Designing a minibinder against a Pseudomonas GntR C-terminal domain-containing protein

The target was a GntR C-terminal domain-containing protein from an unclassified Pseudomonas, and its sequence here may represent a single domain: MAAPDLEQTRQILHARRLTEITLVRLACQQPRRQLQPLRELIAQEREAIARDQRGPAIRLSGEFHLQLAEIAGNGPLAQFLGSLVPLTSLAIAQFEGQARNYCSWQEHSKIIDALQEADAEKAETLMNQHLAHLEQRLLGGL

The starting design was a 71-residue minibinder: MTEEERYKYAMELLEKAGADYDQSMKVIELMKKFPPRPGQDFKDYAELFIEVALDFVIYEEEKAKKKLKNN

This is the structural model for those sequences.
């Protein structure tokens, strides 16, 4: 029974970072970008957390990234990200156990604000910071 | 906990969550792919992981049903 492959996890997070930095920039370039679906996902995540429904909260947090990819409008990149996000959501569940710290909706809200302003550099910085925090959650407790 | 005790505990959690047999086996397979980390308490791991994994299994089933209805 082998421990989870730490190198594979690190590579998945790196692939997400490269992909999602590109996707937030593309999303800022969409003049008809619909941000309400992202805001709704944040509201649903907050409700799930308030009801102590950790499974839905983790899934909804991942759905934010997939919906953002849809807004960005590049189908191949969205499909690629769709293969990675569920793996990291399951890794969060694997690692966290009884611990709980949900900062993701707050960080997601700041990303939405940058998308609203079409501020690609800010959106990229915020997404990169968000994914660095996720990496610390998954790998930094060793 | 022994492997048998771990399996029994996981199945008890799945039964309490209302999972059917097919859903339960899918969750068990995910637990094999994402086992508890060294030193992690199995019950703590299982309580959260099963909730998340079962939610994904159910969500994918509902997504597949909606796709069939819309086609």
């Amino acid at each position: 029974m082998a421990a989870p492959d730490l190198e594979q996890t690190r590579q998945i997070l790196h692939a997400r970072r490269l992909t999602e930095i590109t996707l937030v920039r593309l999303a800022c370039q969409q003049p008809r970008r619909q941000l309400q679906p992202l805001r709704e996902l944040i509201a649903q995540e907050r409700e799930a957390i308030a009801r102590d429904q950790r499974g839905p909260a983790i899934r909804l947090s991942g759905e934010f990234h997939l919906q953002l990819a849809e807004i960005a409008g590049n189908g191949p990149l969205a499909q690629f990200l769709g293969s990675l996000v569920p793996l990291t959501s399951l890794a969060i569940a694997q690692f966290e156990g009884q611990a709980r710290n949900y900062c993701s909706w707050q960080e997601h809200s700041k990303i939405i604000d940058a998308l609203q302003e079409a501020d690609a550099e800010k959106a990229e910085t915020l997404m990169n910071q968000h994914l660095a925090h996720l990496e610390q959650r998954l790998l930094g407790g060793l | 906990m022994t492997e048998e005790e771990r399996y029994k505990y996981a199945m008890e959690l799945l039964e309490k969550a209302g999972a059917d047999y097919d859903q339960s086996m899918k969750v068990i397979e995910l637990m094999k792919k994402f086992p508890p980390r060294p030193g992690q308490d199995f019950k703590d791991y299982a309580e959260l992981f099963i909730e998340v994994a079962l939610d994904f299994v159910i969500y994918e089933e509902e997504k597949a049903k909606k796709k069939l209805k819309n086609n």

The site had two main parts, one around target residues R54 to R59 and a more hydrophobic one from P86 to Q98. The binder's third helix spanned both, presenting L48, F49, V52 and F56 alongside the more polar D44, E51, D55 and Y59. The preceding binder loop, including F34 and R37, met target L90, Q94 and F95. All structures and outcomes described here were computed, so they are plausible predictions that no experiment has checked.

The first step made two binder mutations, F34->V and F56->A. Judged against the parent sequence, meaning the best design so far, the variant's predicted hold on the target was far looser. Binder F34 had rested on target L90 and Q94, and binder F56 on target R59, P86 and S89. With both rings gone, the binder could not be placed reliably, probably because too much hydrophobic surface had been removed.

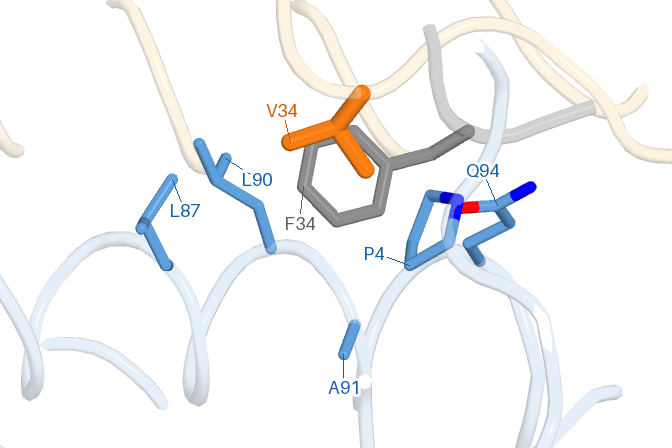
Binder mutation F34->V, with the old side chain gray, the new one orange, and target residues including L90 and Q94 blue. Only one of the repeated predictions is pictured each time, with dashes for its possible hydrogen bonds; the description keeps to bonds found in a majority of the models.

Applied to the parent sequence, E3->K with E51->P was predicted to disfavor binding. Binder position 3, in the first helix, made no lasting target contact in either form. Binder E51 had hydrogen-bonded to the backbone of target R54 and G55, and proline lost that attachment. Proline also tends to distort helices, making it the likelier cause.

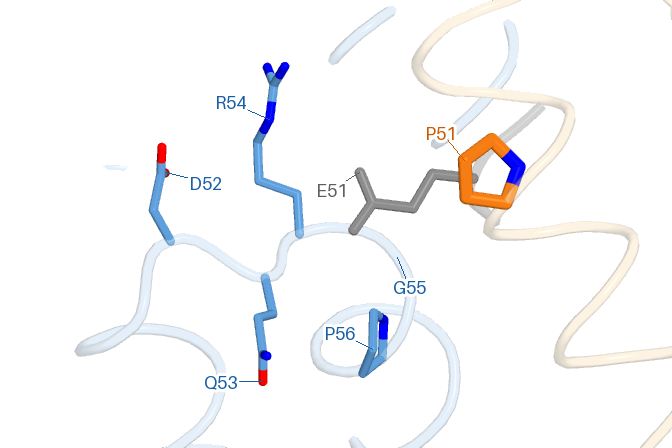
Binder mutation E51->P near target R54, G55 and P56.

For the variant with F34->H and D44->T, expected binding was on par with the parent's. Histidine kept contact with target Q94 but left L90, while threonine gave up a hydrogen bond to target Q98. Those two lost contacts seemed dispensable in this setting, but with nothing gained, the parent was retained.

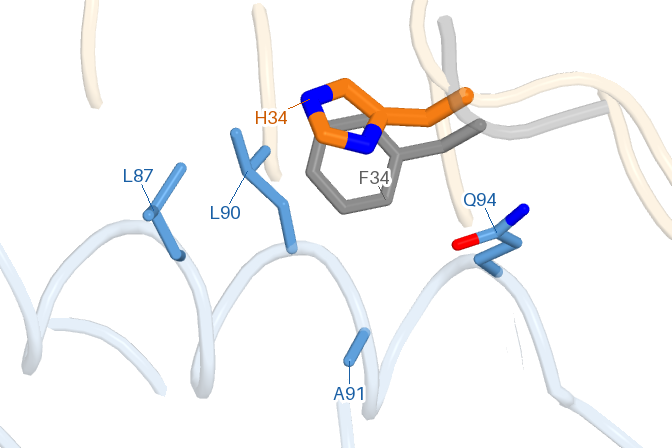
Binder mutation F34->H beside target L90 and Q94.

According to the structural model, F34->L with Y59->F decreased binding. Leucine kept target Q94 but exchanged L90 for A3 and P4. Phenylalanine, which is tyrosine without its hydroxyl, no longer stayed against target R59. This suggested that binder position 59 benefited from a polar group, although either mutation could have been responsible.

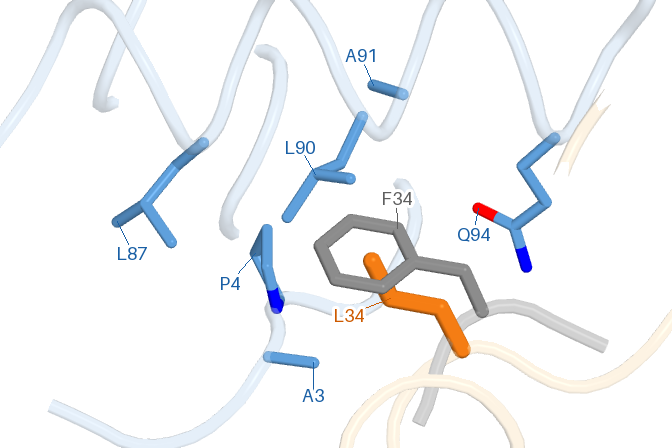
Binder mutation F34->L with target A3, P4, L90 and Q94.

The next step paired F56->M with Y59->H, and the modelled hold on the target was firmer than the parent's. Methionine stayed on target P86, left R59 and S89, and reached L90. Histidine still lay against target R59 and added hydrogen bonds to it and to E63. A flexible hydrophobic chain plausibly suited the nonpolar patch, and a small polar ring the charged pair. Both mutations were carried forward into the parent sequence.

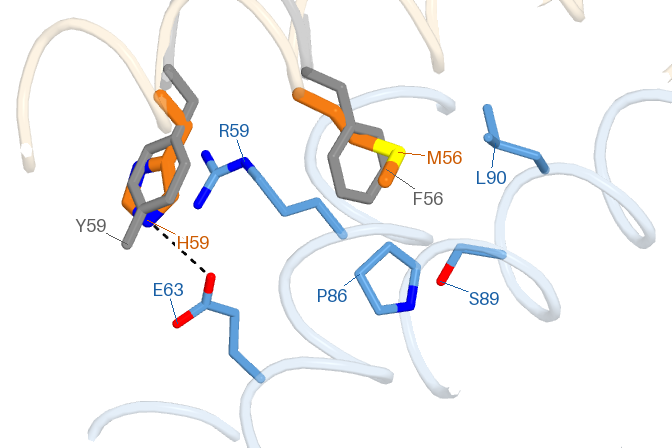
Binder mutations F56->M and Y59->H with target R59, E63, P86 and L90.

Introduced into this new parent, L48->Y and D55->T disfavored binding in the prediction. Tyrosine kept target R54, A93 and G97 but lost E96. Threonine touched the same residues as the aspartate but, being uncharged, could not form its salt bridge to target R59. Binder H59 also lost its hydrogen bond to target E63, so a weakened polar network was a reasonable explanation.

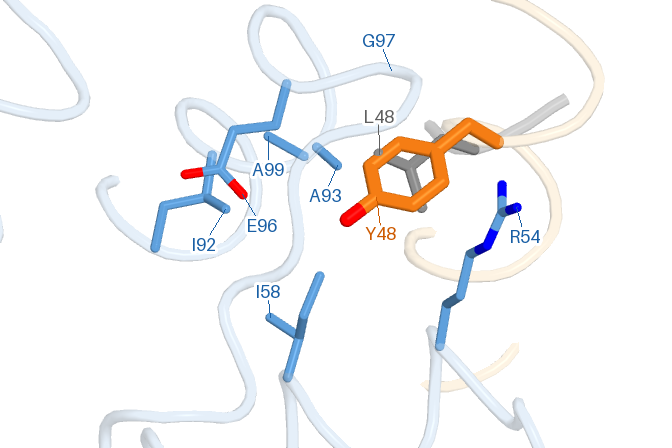
Binder mutation L48->Y among target R54, A93, E96 and G97.

With M56->Y and H59->Y, binding was expected to be weaker than the parent's. Binder Y56 touched target P86 but not L90. Binder Y59 hydrogen-bonded to target E63 but only leaned on R59. Each tyrosine thus did part of its predecessor's job, perhaps because the larger side chains fitted less well.

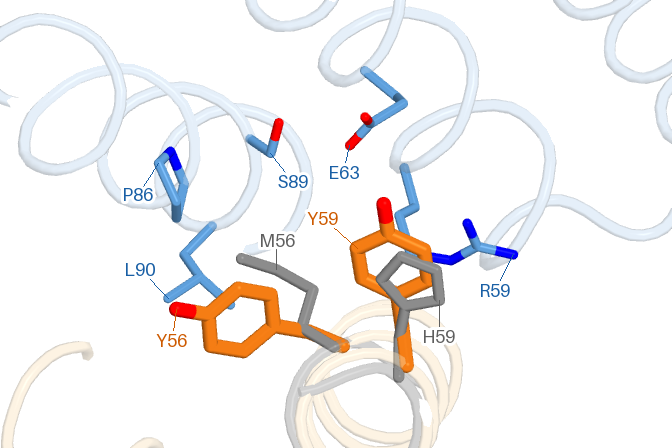
Binder mutations M56->Y and H59->Y with target R59, E63, P86 and L90.

In the structural model, E51->L with V52->R greatly decreased binding. No trustworthy bound arrangement emerged, leaving only the old contacts as a guide. Binder V52 had nestled against target G55, I58 and A93, where a long, charged arginine would probably fit poorly. Leucine, meanwhile, had no side-chain oxygens to bond with the target's backbone as glutamate had.

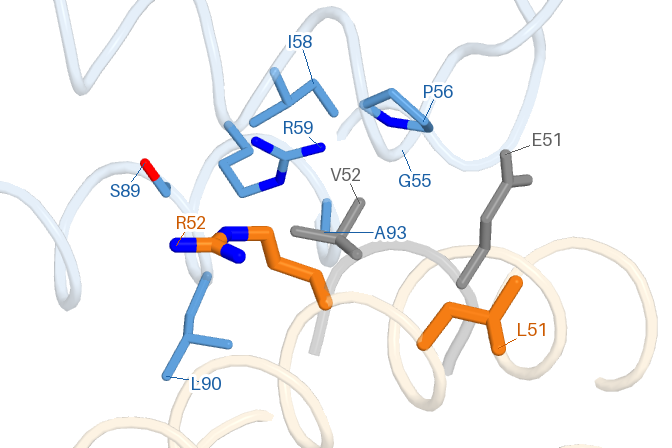
Binder mutations E51->L and V52->R near target G55, I58 and A93.

Compared with the parent, the variant carrying D44->T and E51->Q had a looser predicted hold. Threonine settled against target G97, which aspartate had only grazed. Glutamine kept the backbone hydrogen bonds but no longer packed against target R54. Elsewhere, binder M56 gained contact with target R59, and binder H59 lost its bond to target E63. Since D44->T had been tolerated in an earlier pairing, suspicion fell on the loss of glutamate's charge beside target R54.

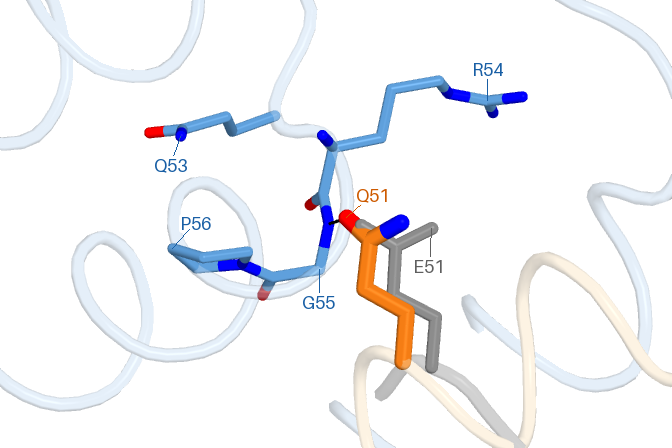
Binder mutation E51->Q beside target R54 and G55.

Applied together to the parent, F34->Y and F49->H were predicted to disfavor binding strongly. Both phenylalanines had covered target L90 and Q94, with the first also touching A91 and the second A93. The variant had no dependable position on the target. Burying two more polar rings on this shared patch may have been too costly.

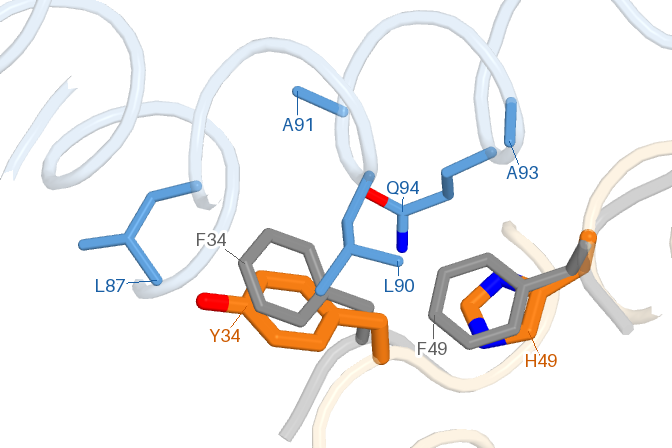
Binder mutations F34->Y and F49->H around target L90, A93 and Q94.

For D44->E with A53->Q, expected binding was far weaker than the parent's. Both longer side chains made fuller contact, glutamate with target Q98 and glutamine with target L90. Binder R37 and Q40 also gained hydrogen bonds to the target's backbone. However, binder Y45 and F49 came away from target Q94, and binder V52 from target G55. The added bulk may have shifted the helix, costing more than the new contacts repaid.

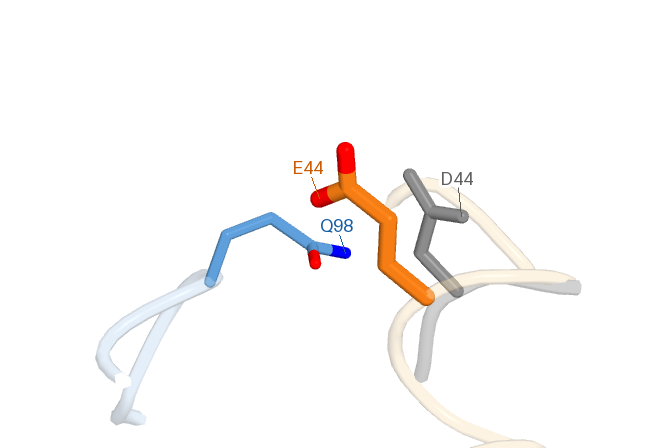
Binder mutation D44->E next to target Q98.

According to the structural model, K33->M with R37->P increased binding. Methionine, at the end of the binder's second helix, reached target M1, whereas lysine had no regular partner. Proline kept target F95 and added Q94, and may have stiffened the loop. Binder D44 gained a hydrogen bond to target Q98, while binder Q40 lost its bond to the backbone of target Q94. The two mutations' contributions could not be separated, and both joined the parent sequence.

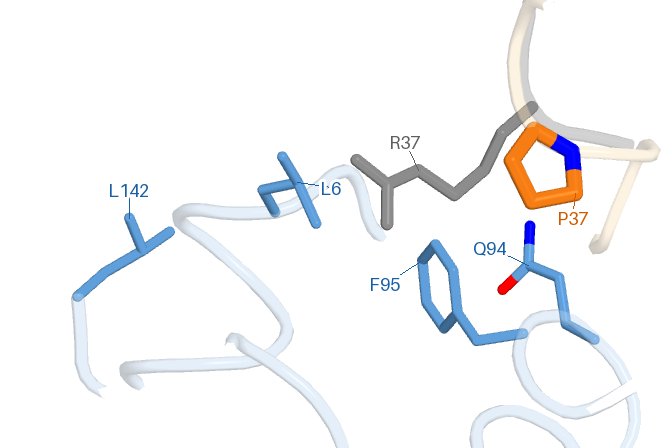
Binder mutation R37->P near target Q94 and F95.

Judged against that updated parent, D44->Y with E51->Q gave a looser computed hold. Tyrosine traded the hydrogen bond to target Q98 for contact with G97. Glutamine preserved the backbone bonds but lacked the salt bridge that glutamate made with target R54 in this parent. This again suggested that charge mattered at binder position 51.

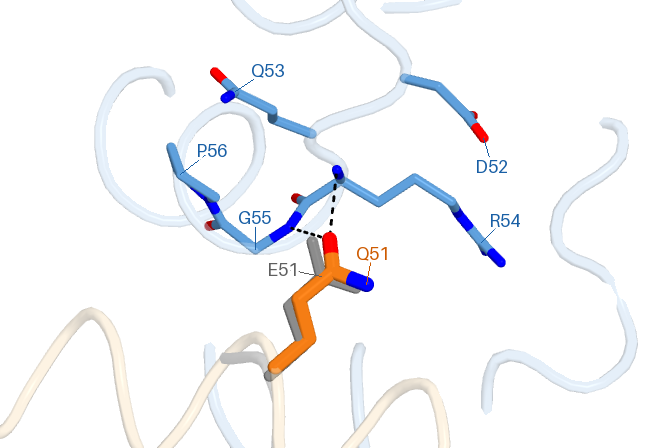
Binder mutation E51->Q with target Q53, R54 and G55.

Made in the parent, F34->Y and the reversion P37->R strongly disfavored predicted binding. Tyrosine kept the old contacts and added target A3, while arginine still touched target Q94 and F95. Binder Q40 regained its backbone bond, and binder M33 lost target M1. These modest changes did not explain so large a drop.

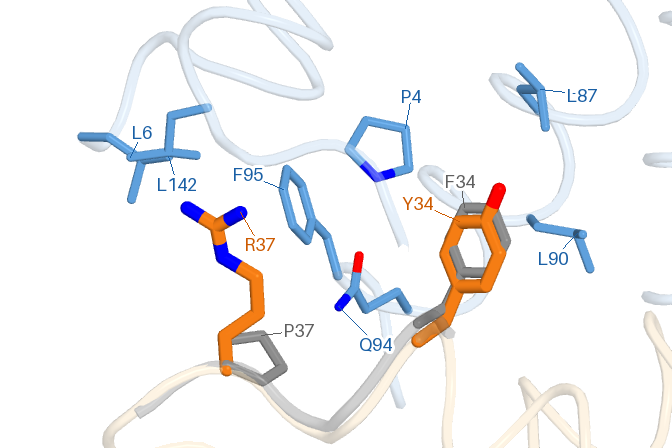
Binder mutations F34->Y and P37->R with target P4, L90, Q94 and F95.

For F34->Y with A53->V, binding was expected to be weaker than the parent's. Valine, like alanine, only brushed target L90. Tyrosine lost target P4, binder M33 lost target M1, and binder P37 lost target Q94, although binder E47 gained a hydrogen bond to target Q98. The methionine contact had now disappeared twice alongside F34->Y, hinting that the extra hydroxyl disturbed the loop's fit.

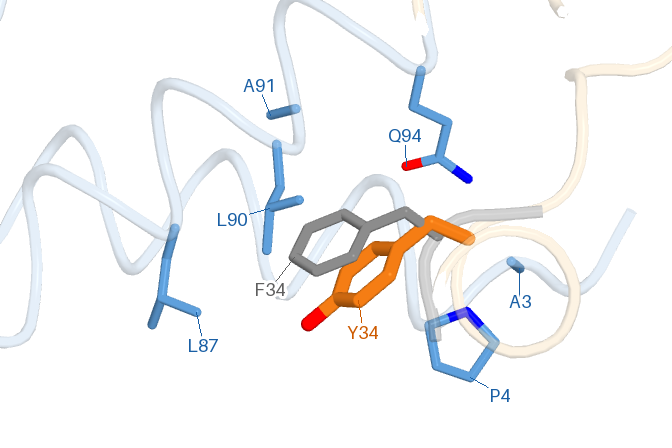
Binder mutation F34->Y near target P4, L90 and Q94.

In the model, L48->T with F49->T sharply decreased binding. The original pair had together covered target R54, L90, A93, Q94, E96 and G97, and without them no convincing complex was found. Threonine is smaller, more polar and less favorable in a helix, so both packing and helix stability may have suffered.

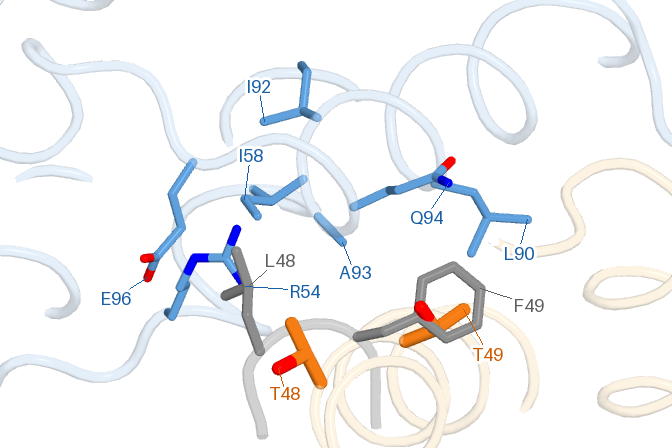
Binder mutations L48->T and F49->T among target R54, L90, A93 and Q94.

Relative to the parent, F34->W with D55->Y had a far looser predicted hold. Tryptophan spread across more of the target, including A2, A3, L87 and A91, and hydrogen-bonded to the backbone of M1. Tyrosine bonded to target E63 but gave up G55, P56 and the salt bridge to R59. Binder D44 and L48 also lost target Q98 and G97, respectively. The bulky rings may have pushed the binder out of position while removing a useful charge.

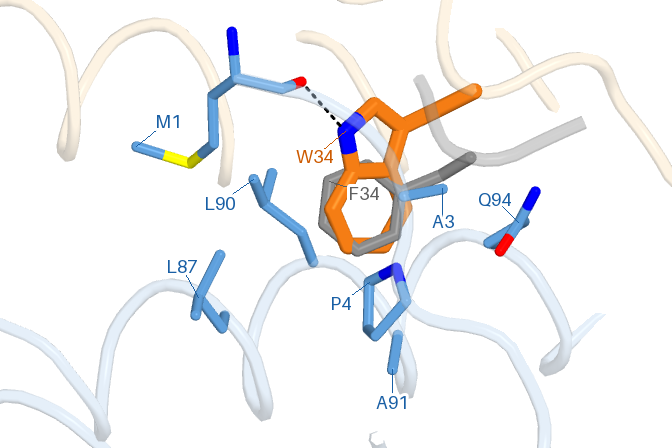
Binder mutation F34->W with target M1, A3, P4, L87 and L90.

Applied to the parent, P37->V with Q40->M was predicted to disfavor binding. Valine kept target F95 but lost Q94. Methionine also met target F95, whereas glutamine had only skimmed G97. That addition apparently did not make up for losing proline's fit or rigidity.

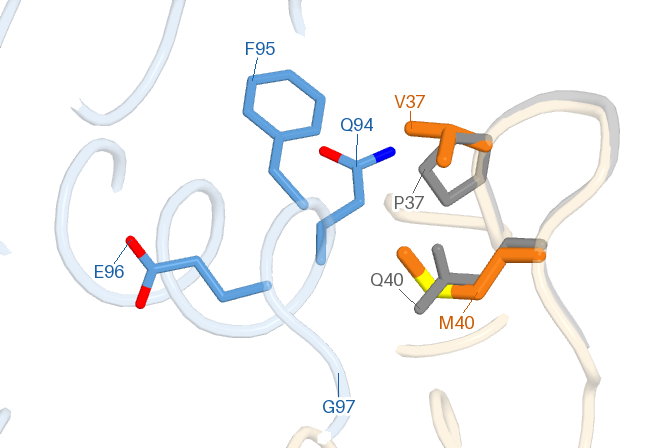
Binder mutations P37->V and Q40->M near target Q94, F95 and G97.

The best design overall carried K33->M, R37->P, F56->M and Y59->H. It was predicted to bind far better than the starting design, with a confidently modelled interface. Its sequence was: MTEEERYKYAMELLEKAGADYDQSMKVIELMKMFPPPPGQDFKDYAELFIEVALDMVIHEEEKAKKKLKNN

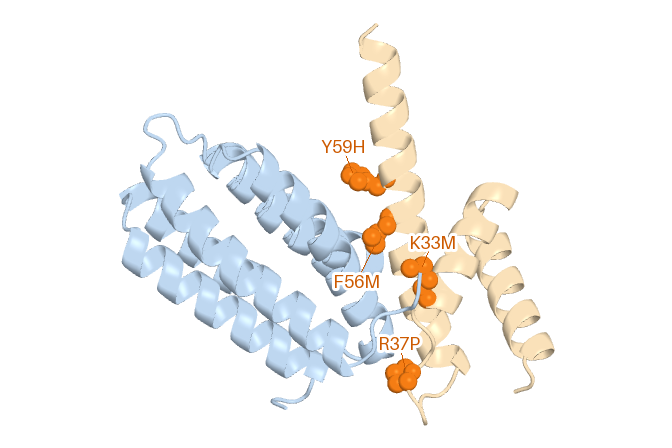
The final complex, with the target pale blue, the binder pale orange, and side chains that differ from the start as orange spheres.

Because mutations came in pairs, preferences at single positions remained inferences. The predictions favored a hydrophobic center on the binder's third helix: L48 and F49 over the surface around target A93, a compact V52 against target G55 and I58, and a flexible M56 on target P86 and L90. Beside it they favored acidic side chains at binder positions 51 and 55, facing target R54 and R59, and histidine at binder position 59 to bond with target E63. In and near the binder's loop, they favored M33, F34 and P37 against target M1, L90, Q94 and F95, although histidine was tolerated at binder position 34 in one pairing.

The predictions argued against shrinking the binder's central hydrophobic residues to alanine or making them polar, neutralizing E51 or D55, putting proline in the contact helix, or enlarging F34, V52 or A53. Extra contacts brought no predicted benefit when they came at the expense of the central packing or the salt bridges.